Biochemist: The target is the cell division protein SepF: MAMKDIMGKFKSGDEYVEIDMEEEKGDKRLLVEVERLDNYADSDRLQRKVREGSILLVKIKELKAKDMEELKRAVEKLRKTCLAINGDIAGMGEDWLIMTPPSAKVHREEQSN

The starting nanobody is: QVQLVETGGGLVQAGGSLRLSCAASGRSFSKYDMAWFRQAPGTEREFVALIDTDGDTYYADSVKGRFVISRDNDKNMAYLQMNSLKSEDTAIYYCGALSESDILSTGSLLGQFYWGQGTQVTVSS

This is the structural model for those sequences.
């Protein structure tokens, strides 16, 4: 059954109904944002941005050098967020994370068996 | 490290309810975040719900308001209460125990689960 994207005009009671028609929307470019995680509170901003559909490249070097335990707490929170939205999160070298919304995935080659 | 066994799957009519249980054996259950994932034929395993060690819960949008995850650390159990079931909920449901991430590792920080064998949930419409 075709889903109509025109919400047809219909009313409660016994009025008549119009059926919608869906137009292809032009692709919006995905935002890739370079971000920083310098303290735990930054995780709130990162959560919002990934939920809004941005791919985030997150620099963690400074927080890692300053407070490894705070970094771990923040990353655990971000991991749970990415899980919940069906996104992805991965380490990128030693100093960066990549976080993705559900529309993107970090591609990984299968490791040798 | 930890072994997980799911129970409670079965056949249920749309609109009905089902409660899945996940029994854990092995060490340190209270130190794992516990999660449920599901997989329908021809799809990737999909996140359903997670409850962390502090008791905070996270849900996929598709199940919010209908499913409730919980845990009992004294009994080494995690649970998934599934209400208002829909045919789209038909899947094999897997319990997962999420190990502590290594933020210096190469690769996904999402792929560190110990998995159970799965339990089938079939929702007839």
């Amino acid at each position: 059954m075709a889903m109509k994207d025109i919400m047809g005009k219909f009313k409660s009671g016994d009025e008549y109904v119009e059926i919608d028609m869906e137009e292809e929307k032009g692709d919006k470019r995905l935002l890739v944002e370079v971000e920083r995680l310098d303290n735990y509170a930054d995780s709130d901003r990162l959560q919002r941005k990934v939920r809004e559909g941005s791919i985030l490249l997150v620099k963690i070097k400074e927080l890692k050098a300053k407070d490894m335990e705070e970094l771990k707490r923040a990353v655990e929170k971000l991991r749970k967020t990415c899980l919940a939205i069906n996104g992805d999160i991965a380490g990128m070298g030693e100093d960066w994370l990549i976080m993705t919304p559900p529309s993107a995935k970090v591609h990984r080659e299968e490791q040798s068996n | 490290q930890v072994q997980l066994v799911e129970t409670g799957g079965g056949l249920v009519q749309a609109g009905g309810s089902l409660r899945l249980s996940c029994a854990a054996s092995g060490r340190s259950f209270s130190k794992y975040d516990m999660a449920w994932f599901r997989q329908a034929p021809g799809t990737e395993r999909e996140f359903v719900a997670l409850i962390d060690t502090d008791g905070d819960t996270y849900y996929a949008d598709s199940v919010k308001g209908r499913f409730v995850i919980s845990r009992d650390n004294d009994k080494n159990m995690a649970y998934l209460q599934m209400n208002s079931l829909k045919s789209e909920d038909t899947a094999i449901y897997y319990c997962g125990a999420l190990s502590e991430s290594d933020i210096l590792s190469t690769g996904s920080l999402l792929g560190q689960f110990y998995w159970g064998q799965g339990t089938q949930v079939t929702v007839s419409s």

How does it sit, numbering each chain sequentially?

Structural biologist: All structures and effects on binding here are computed, not measured. The binder's CDR2 residues L50, D52 and Y58 gather around K80 on a target helix, and D33 and D52 form salt bridges with that lysine. In CDR3, L98 lies against target R79, F113 against target L83, and I103 against target M68, L71 and V75. The backbone of binder G107 and L109 pairs with a target strand at G91 and I89.

Biochemist: Is the L50I/E100G/S108Y candidate predicted to be the better binder?

Structural biologist: Beforehand, L50 rests on target K80, E100 grazes target E76 and R79, and S108 hydrogen-bonds to target R108. No, it is predicted worse. No reliable pose emerges, so contacts cannot explain why.

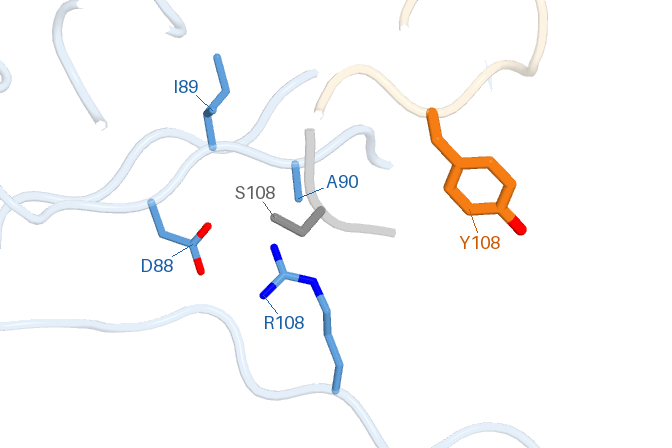
S108Y laid onto the earlier pose near target D88, I89, A90 and R108, with the old side chain gray, the new orange and target residues blue. In every panel, a dashed line is a polar contact in that particular model; a bond that most other predictions lack is treated as absent in the text.

Biochemist: Is T53R expected to bind better, worse or the same?

Structural biologist: T53, in CDR2, has no steady target partner. The prediction is better. Arginine forms a salt bridge with target E76, probably because it can reach a charge that short, neutral threonine leaves unused. This becomes the working design.

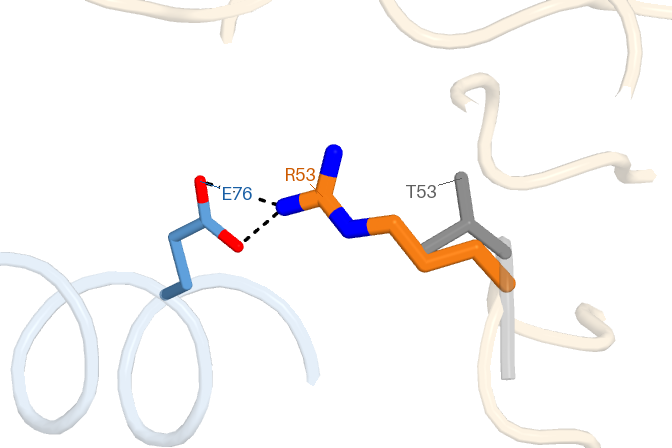
T53R beside target E76.

Biochemist: Does S105T/L110Q/F113T make a better or worse binder?

Structural biologist: S105 brushes target G91, while L110 now only grazes target L83 and F113 rests on it. A worse binder is predicted. None of the new residues holds a contact, and R53 loses its salt bridge. Removing hydrophobic cover from target L83 may contribute.

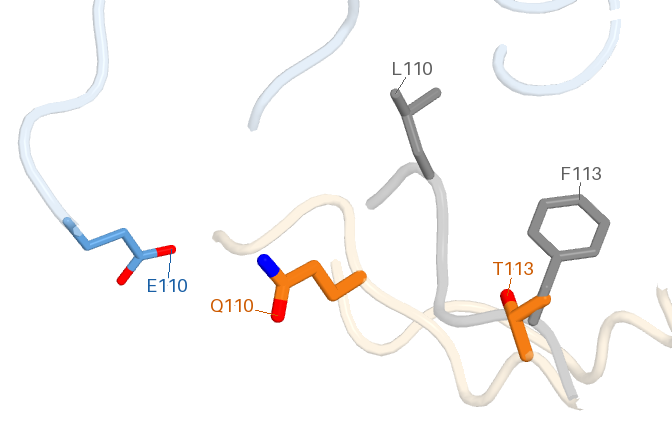
L110Q/F113T near target E110, with the old binder laid onto the new pose.

Biochemist: Would you label G107K/S108E beneficial, detrimental or neutral?

Structural biologist: Both old residues lightly touch target R108 in the working design. Detrimental, by prediction. K107 still only grazes that arginine and E108 lies against it, which does not explain the decline.

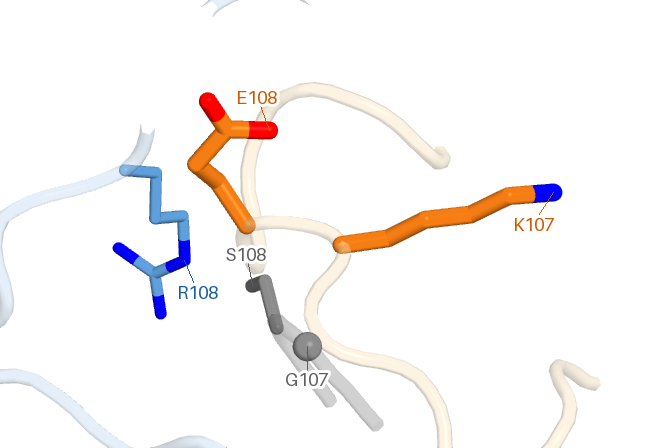
G107K/S108E near target R108, with the old binder laid onto the new pose.

Biochemist: Does T106E/G107I/L109E leave binding unchanged?

Structural biologist: T106 skims target G91, G107 skims target R108, and L109 sits against target I89. No, predicted binding falls sharply. The pose shifts, I107 meets target E94, and neither glutamate finds a steady partner. Putting a charge where leucine meets a hydrophobic strand residue is a plausible cost.

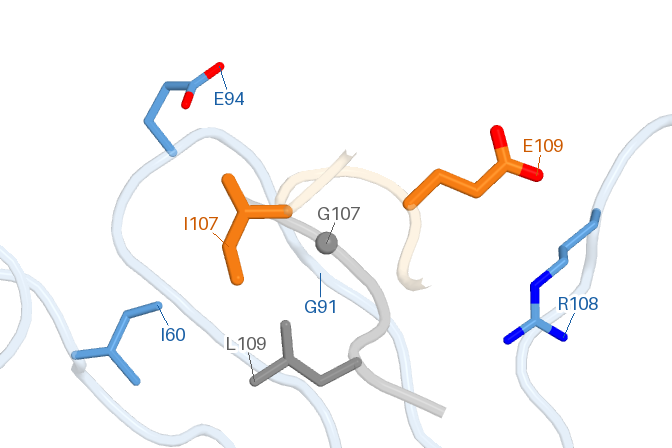
G107I/L109E near target I60, G91, E94 and R108, with the old binder laid onto the new pose.

Biochemist: Suppose S108E comes alone. Is binding predicted to drop?

Structural biologist: S108 has just a glancing contact with target R108. Yes, it is predicted to drop. Glutamate finds no lasting partner, the binder shifts, and D33 loses its salt bridge to target K80. A nearby opposite charge apparently does not ensure pairing.

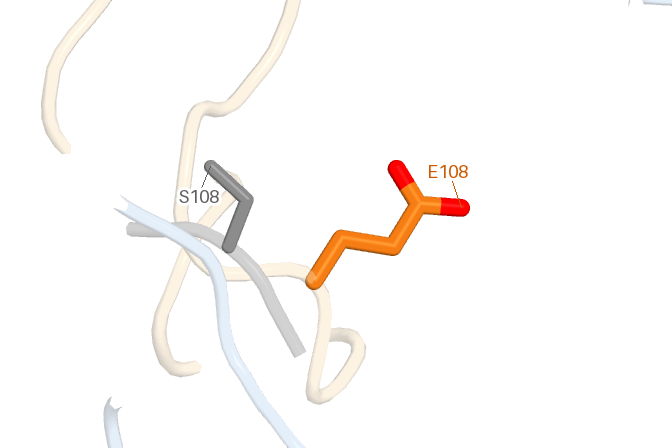
S108E, with the old binder laid onto the new pose.

Biochemist: Is I103V/S108E predicted to be the better binder?

Structural biologist: I103 nestles against target L71, K72 and V75, and S108 brushes target R108. No, predicted worse. In a shifted pose, V103 keeps only target K72 and E108 is unpaired. Since S108E hurts alone, valine cannot be assigned the blame.

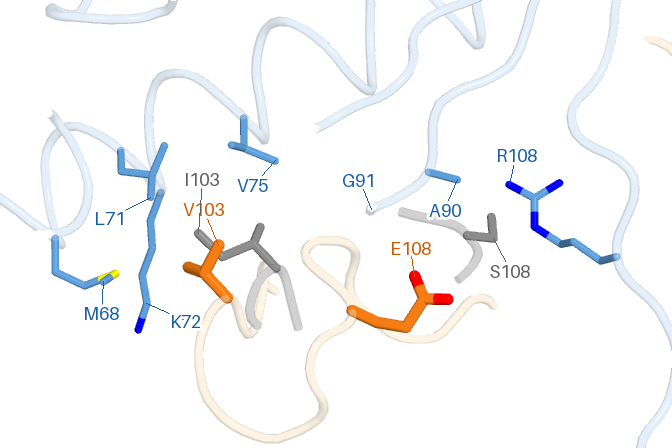
I103V/S108E with target residues including L71, K72, V75 and R108.

Biochemist: Is D52Q/S99E better, worse or the same as the working design?

Structural biologist: D52 forms a salt bridge with target K80, and S99 has a backbone hydrogen bond with target R79. The prediction is far worse, with no dependable pose. Neutral glutamine cannot keep the salt bridge, though either replacement could be responsible.

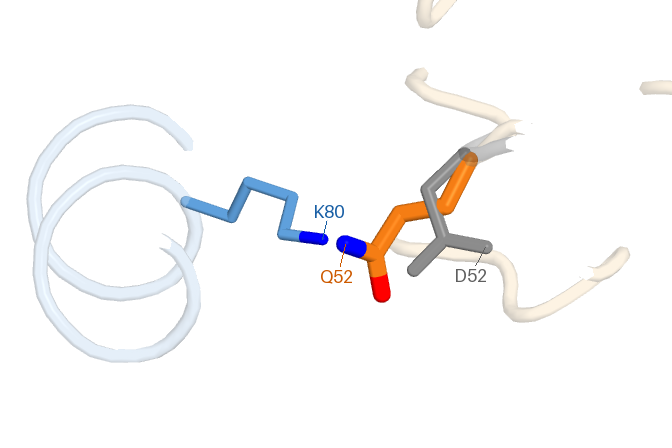
D52Q laid onto the earlier pose beside target K80.

Biochemist: Does S101A/I103V/G107K give a better or worse binder?

Structural biologist: S101 hydrogen-bonds to target R79, I103 contacts target L71, K72 and V75, and G107 grazes target R108. A better binder is predicted, and all three replacements join T53R in the working design. A101 settles against target E76 with a backbone hydrogen bond, V103 retains target L71 and K72, and K107 gains a backbone hydrogen bond with target R108. Binder E100 also gains a salt bridge to target K72, although D33 loses its own to target K80. CDR3 may be seated more favorably, but no single replacement can take the credit.

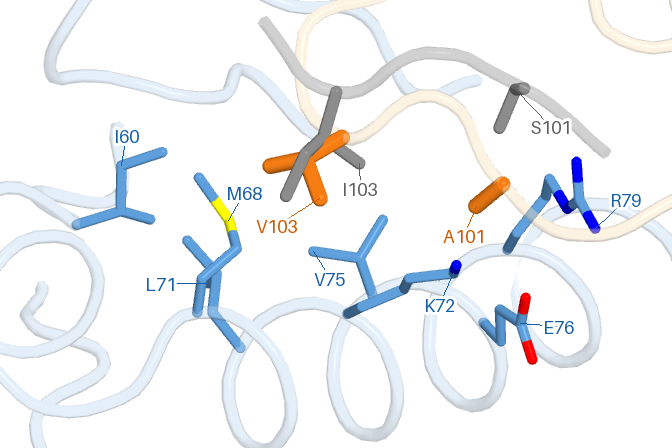
S101A/I103V with target residues including L71, K72, V75, E76 and R79.

Biochemist: Is S99L/S105K/F113M beneficial, detrimental or neutral?

Structural biologist: S99 has its backbone bond with target R79, S105 now pairs backbones with target G91, and F113 covers target L83. It is predicted to be detrimental. L99 preserves its bond, but K105 and M113 hold no contacts. Losing the strand pairing or the aromatic cover could account for this.

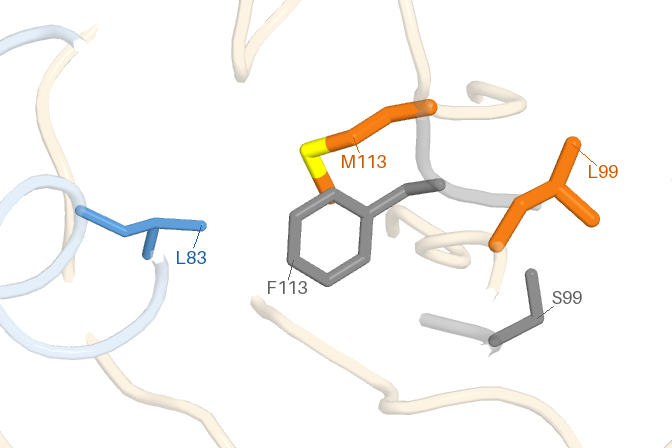
S99L/F113M near target L83.

Biochemist: Does Q112L leave binding unchanged?

Structural biologist: Q112 hydrogen-bonds to target R79. Yes, predicted binding is about the same. Leucine lies against that arginine instead, and backbone bonds rearrange elsewhere, so gains may offset losses. The working design keeps Q112.

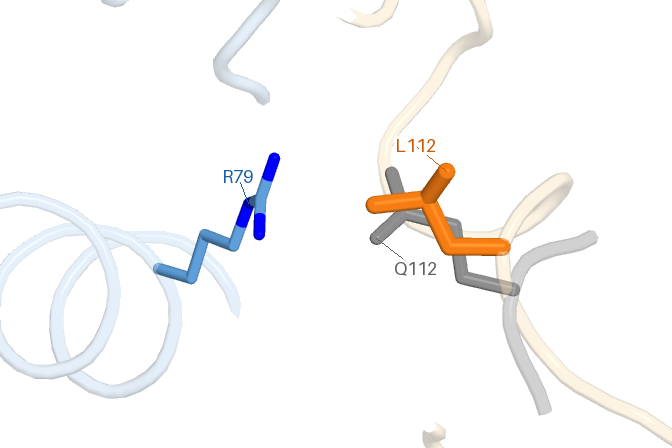
Q112L beside target R79.

Biochemist: With D52Q/A101H, is binding predicted to drop?

Structural biologist: D52 pairs with target K80, and A101 sits against target E76. Yes, a steep drop is predicted. Q52 makes a hydrogen bond in place of the salt bridge, and H101 merely brushes target K72. The pose moves, and T106 and K107 lose their backbone bonds with target R108. Both lost charge and added bulk may matter.

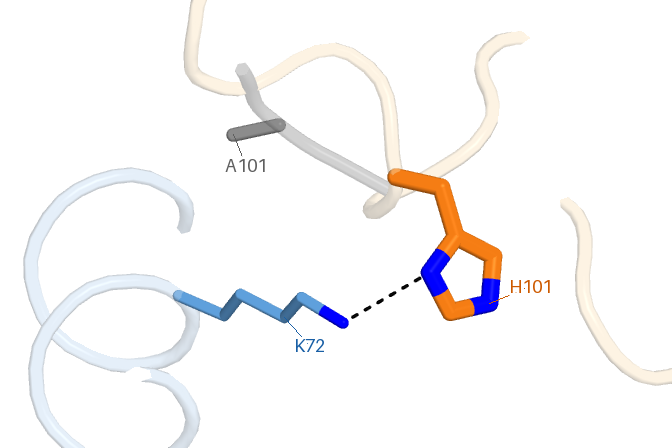
A101H near target K72, with the old binder laid onto the new pose.

Biochemist: Is L98Y/E100R predicted to be the better binder?

Structural biologist: L98 leans on target R79, and E100 has its salt bridge with target K72. No, predicted far worse, without a trustworthy pose. Arginine could repel that lysine, and tyrosine could crowd the helix.

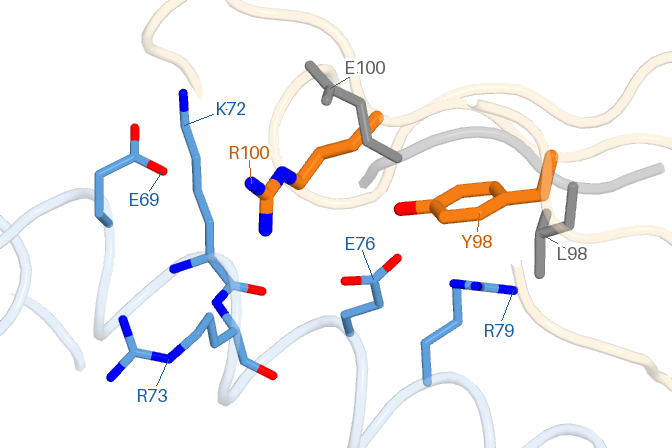
L98Y/E100R near target E69, K72, R73, E76 and R79.

Biochemist: Is L50D better, worse or the same?

Structural biologist: L50 lies against target K80. Predicted binding is far worse, and no pose is reliable. Although aspartate complements lysine's charge, this position probably needs nonpolar contact with the lysine's hydrocarbon stem, while binder D52 already serves the charged tip.

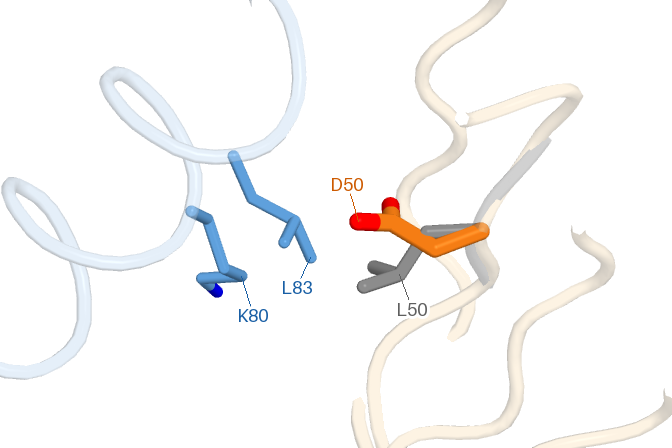
L50D laid onto the earlier pose near target K80 and L83.

Biochemist: Does Y58F/S108N/F113S make a better or worse binder?

Structural biologist: Y58 touches target K80, S108 now rests on target R108, and F113 covers target L83. A worse one is predicted. F58 keeps its contact, but N108 and S113 lose theirs, and the pose shifts. Losing the F113 ring is again a possible cause.

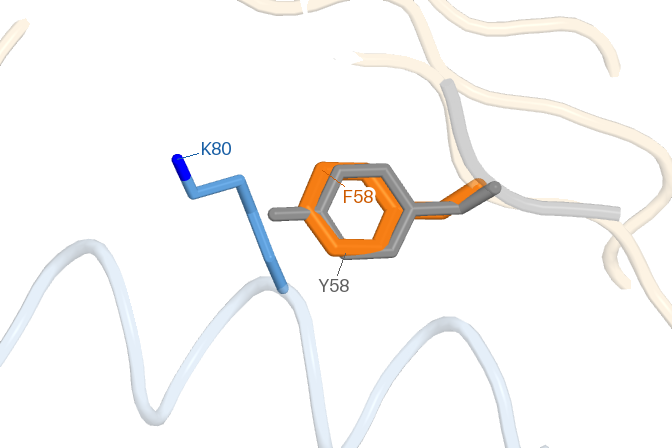
Y58F beside target K80.

Biochemist: Which label fits S108E/G111E: beneficial, detrimental or neutral?

Structural biologist: S108 rests on target R108, while G111 has no steady partner. Beneficial, by prediction, so both enter the working design. E108 forms salt bridges with target K105 and R108 despite the like charge of target D88 nearby, and E111 holds no contact. S108E hurts in the earlier candidates, so the intervening CDR3 replacements may position it better, or G111E may help indirectly.

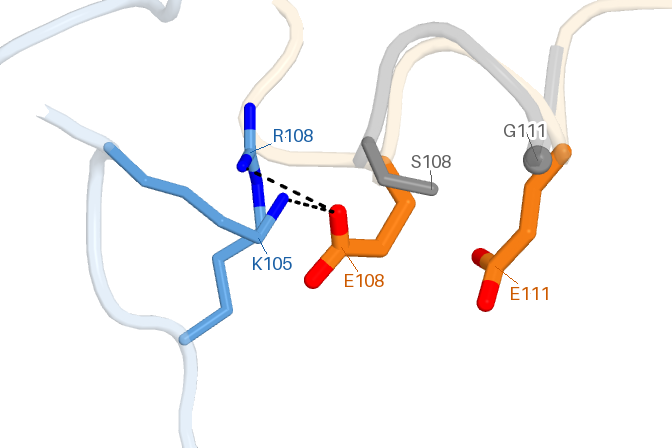
S108E/G111E near target K105 and R108.

Biochemist: Does L98I leave binding unchanged?

Structural biologist: L98 now touches both R79 and L83 on the target. No, predicted binding goes far down. Isoleucine holds neither contact, Q112 loses its hydrogen bond to target R79, and L104 leaves target I60. Branching closer to the backbone probably spoils the fit, despite the equal size.

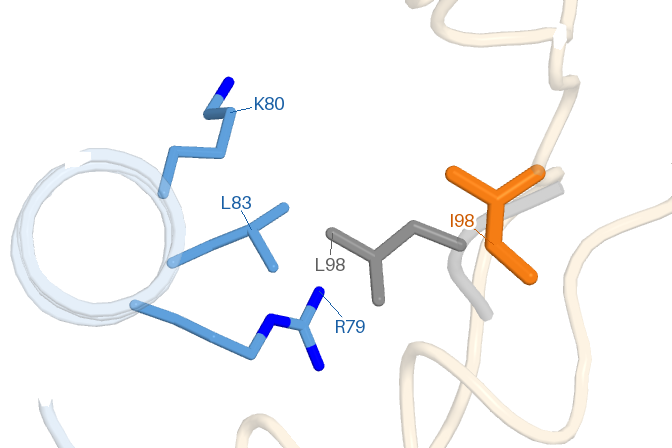
L98I near target R79, K80 and L83.

Biochemist: Which design is best overall?

Structural biologist: The one carrying T53R/S101A/I103V/G107K/S108E/G111E, predicted to bind far better than the start: QVQLVETGGGLVQAGGSLRLSCAASGRSFSKYDMAWFRQAPGTEREFVALIDRDGDTYYADSVKGRFVISRDNDKNMAYLQMNSLKSEDTAIYYCGALSEADVLSTKELLEQFYWGQGTQVTVSS

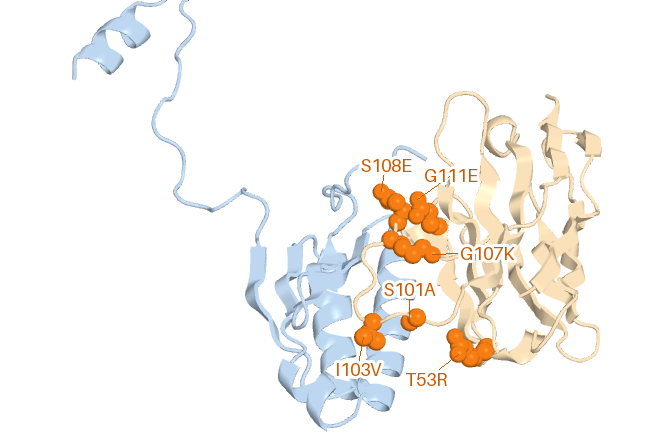
The final complex, with the target pale blue, the binder pale orange and side chains that differ from the start as orange spheres.

Biochemist: What does this target want from a binder?

Structural biologist: The predictions favor close nonpolar contact along its helix: binder L50 and Y58 on target K80, L98 on target R79 and L83, F113 on target L83, and V103 on target L71, K72 and V75. Around these they favor complementary charges, with D52 facing target K80, R53 facing target E76, and E100 facing target K72. A small residue at binder position 101 appears to suit the helix, while the following stretch of CDR3 makes backbone bonds with target G91 and R108 and lays L109 on target I89. Binder E108 pairs with target K105 and R108, but is favored only alongside the other retained CDR3 replacements.

The clearest things to avoid are aspartate at binder position 50 and isoleucine at 98. Candidates that neutralize D52, reverse the charge of E100, put a charge at L109 or remove the F113 ring are also predicted to bind worse, though that evidence comes only from combined replacements.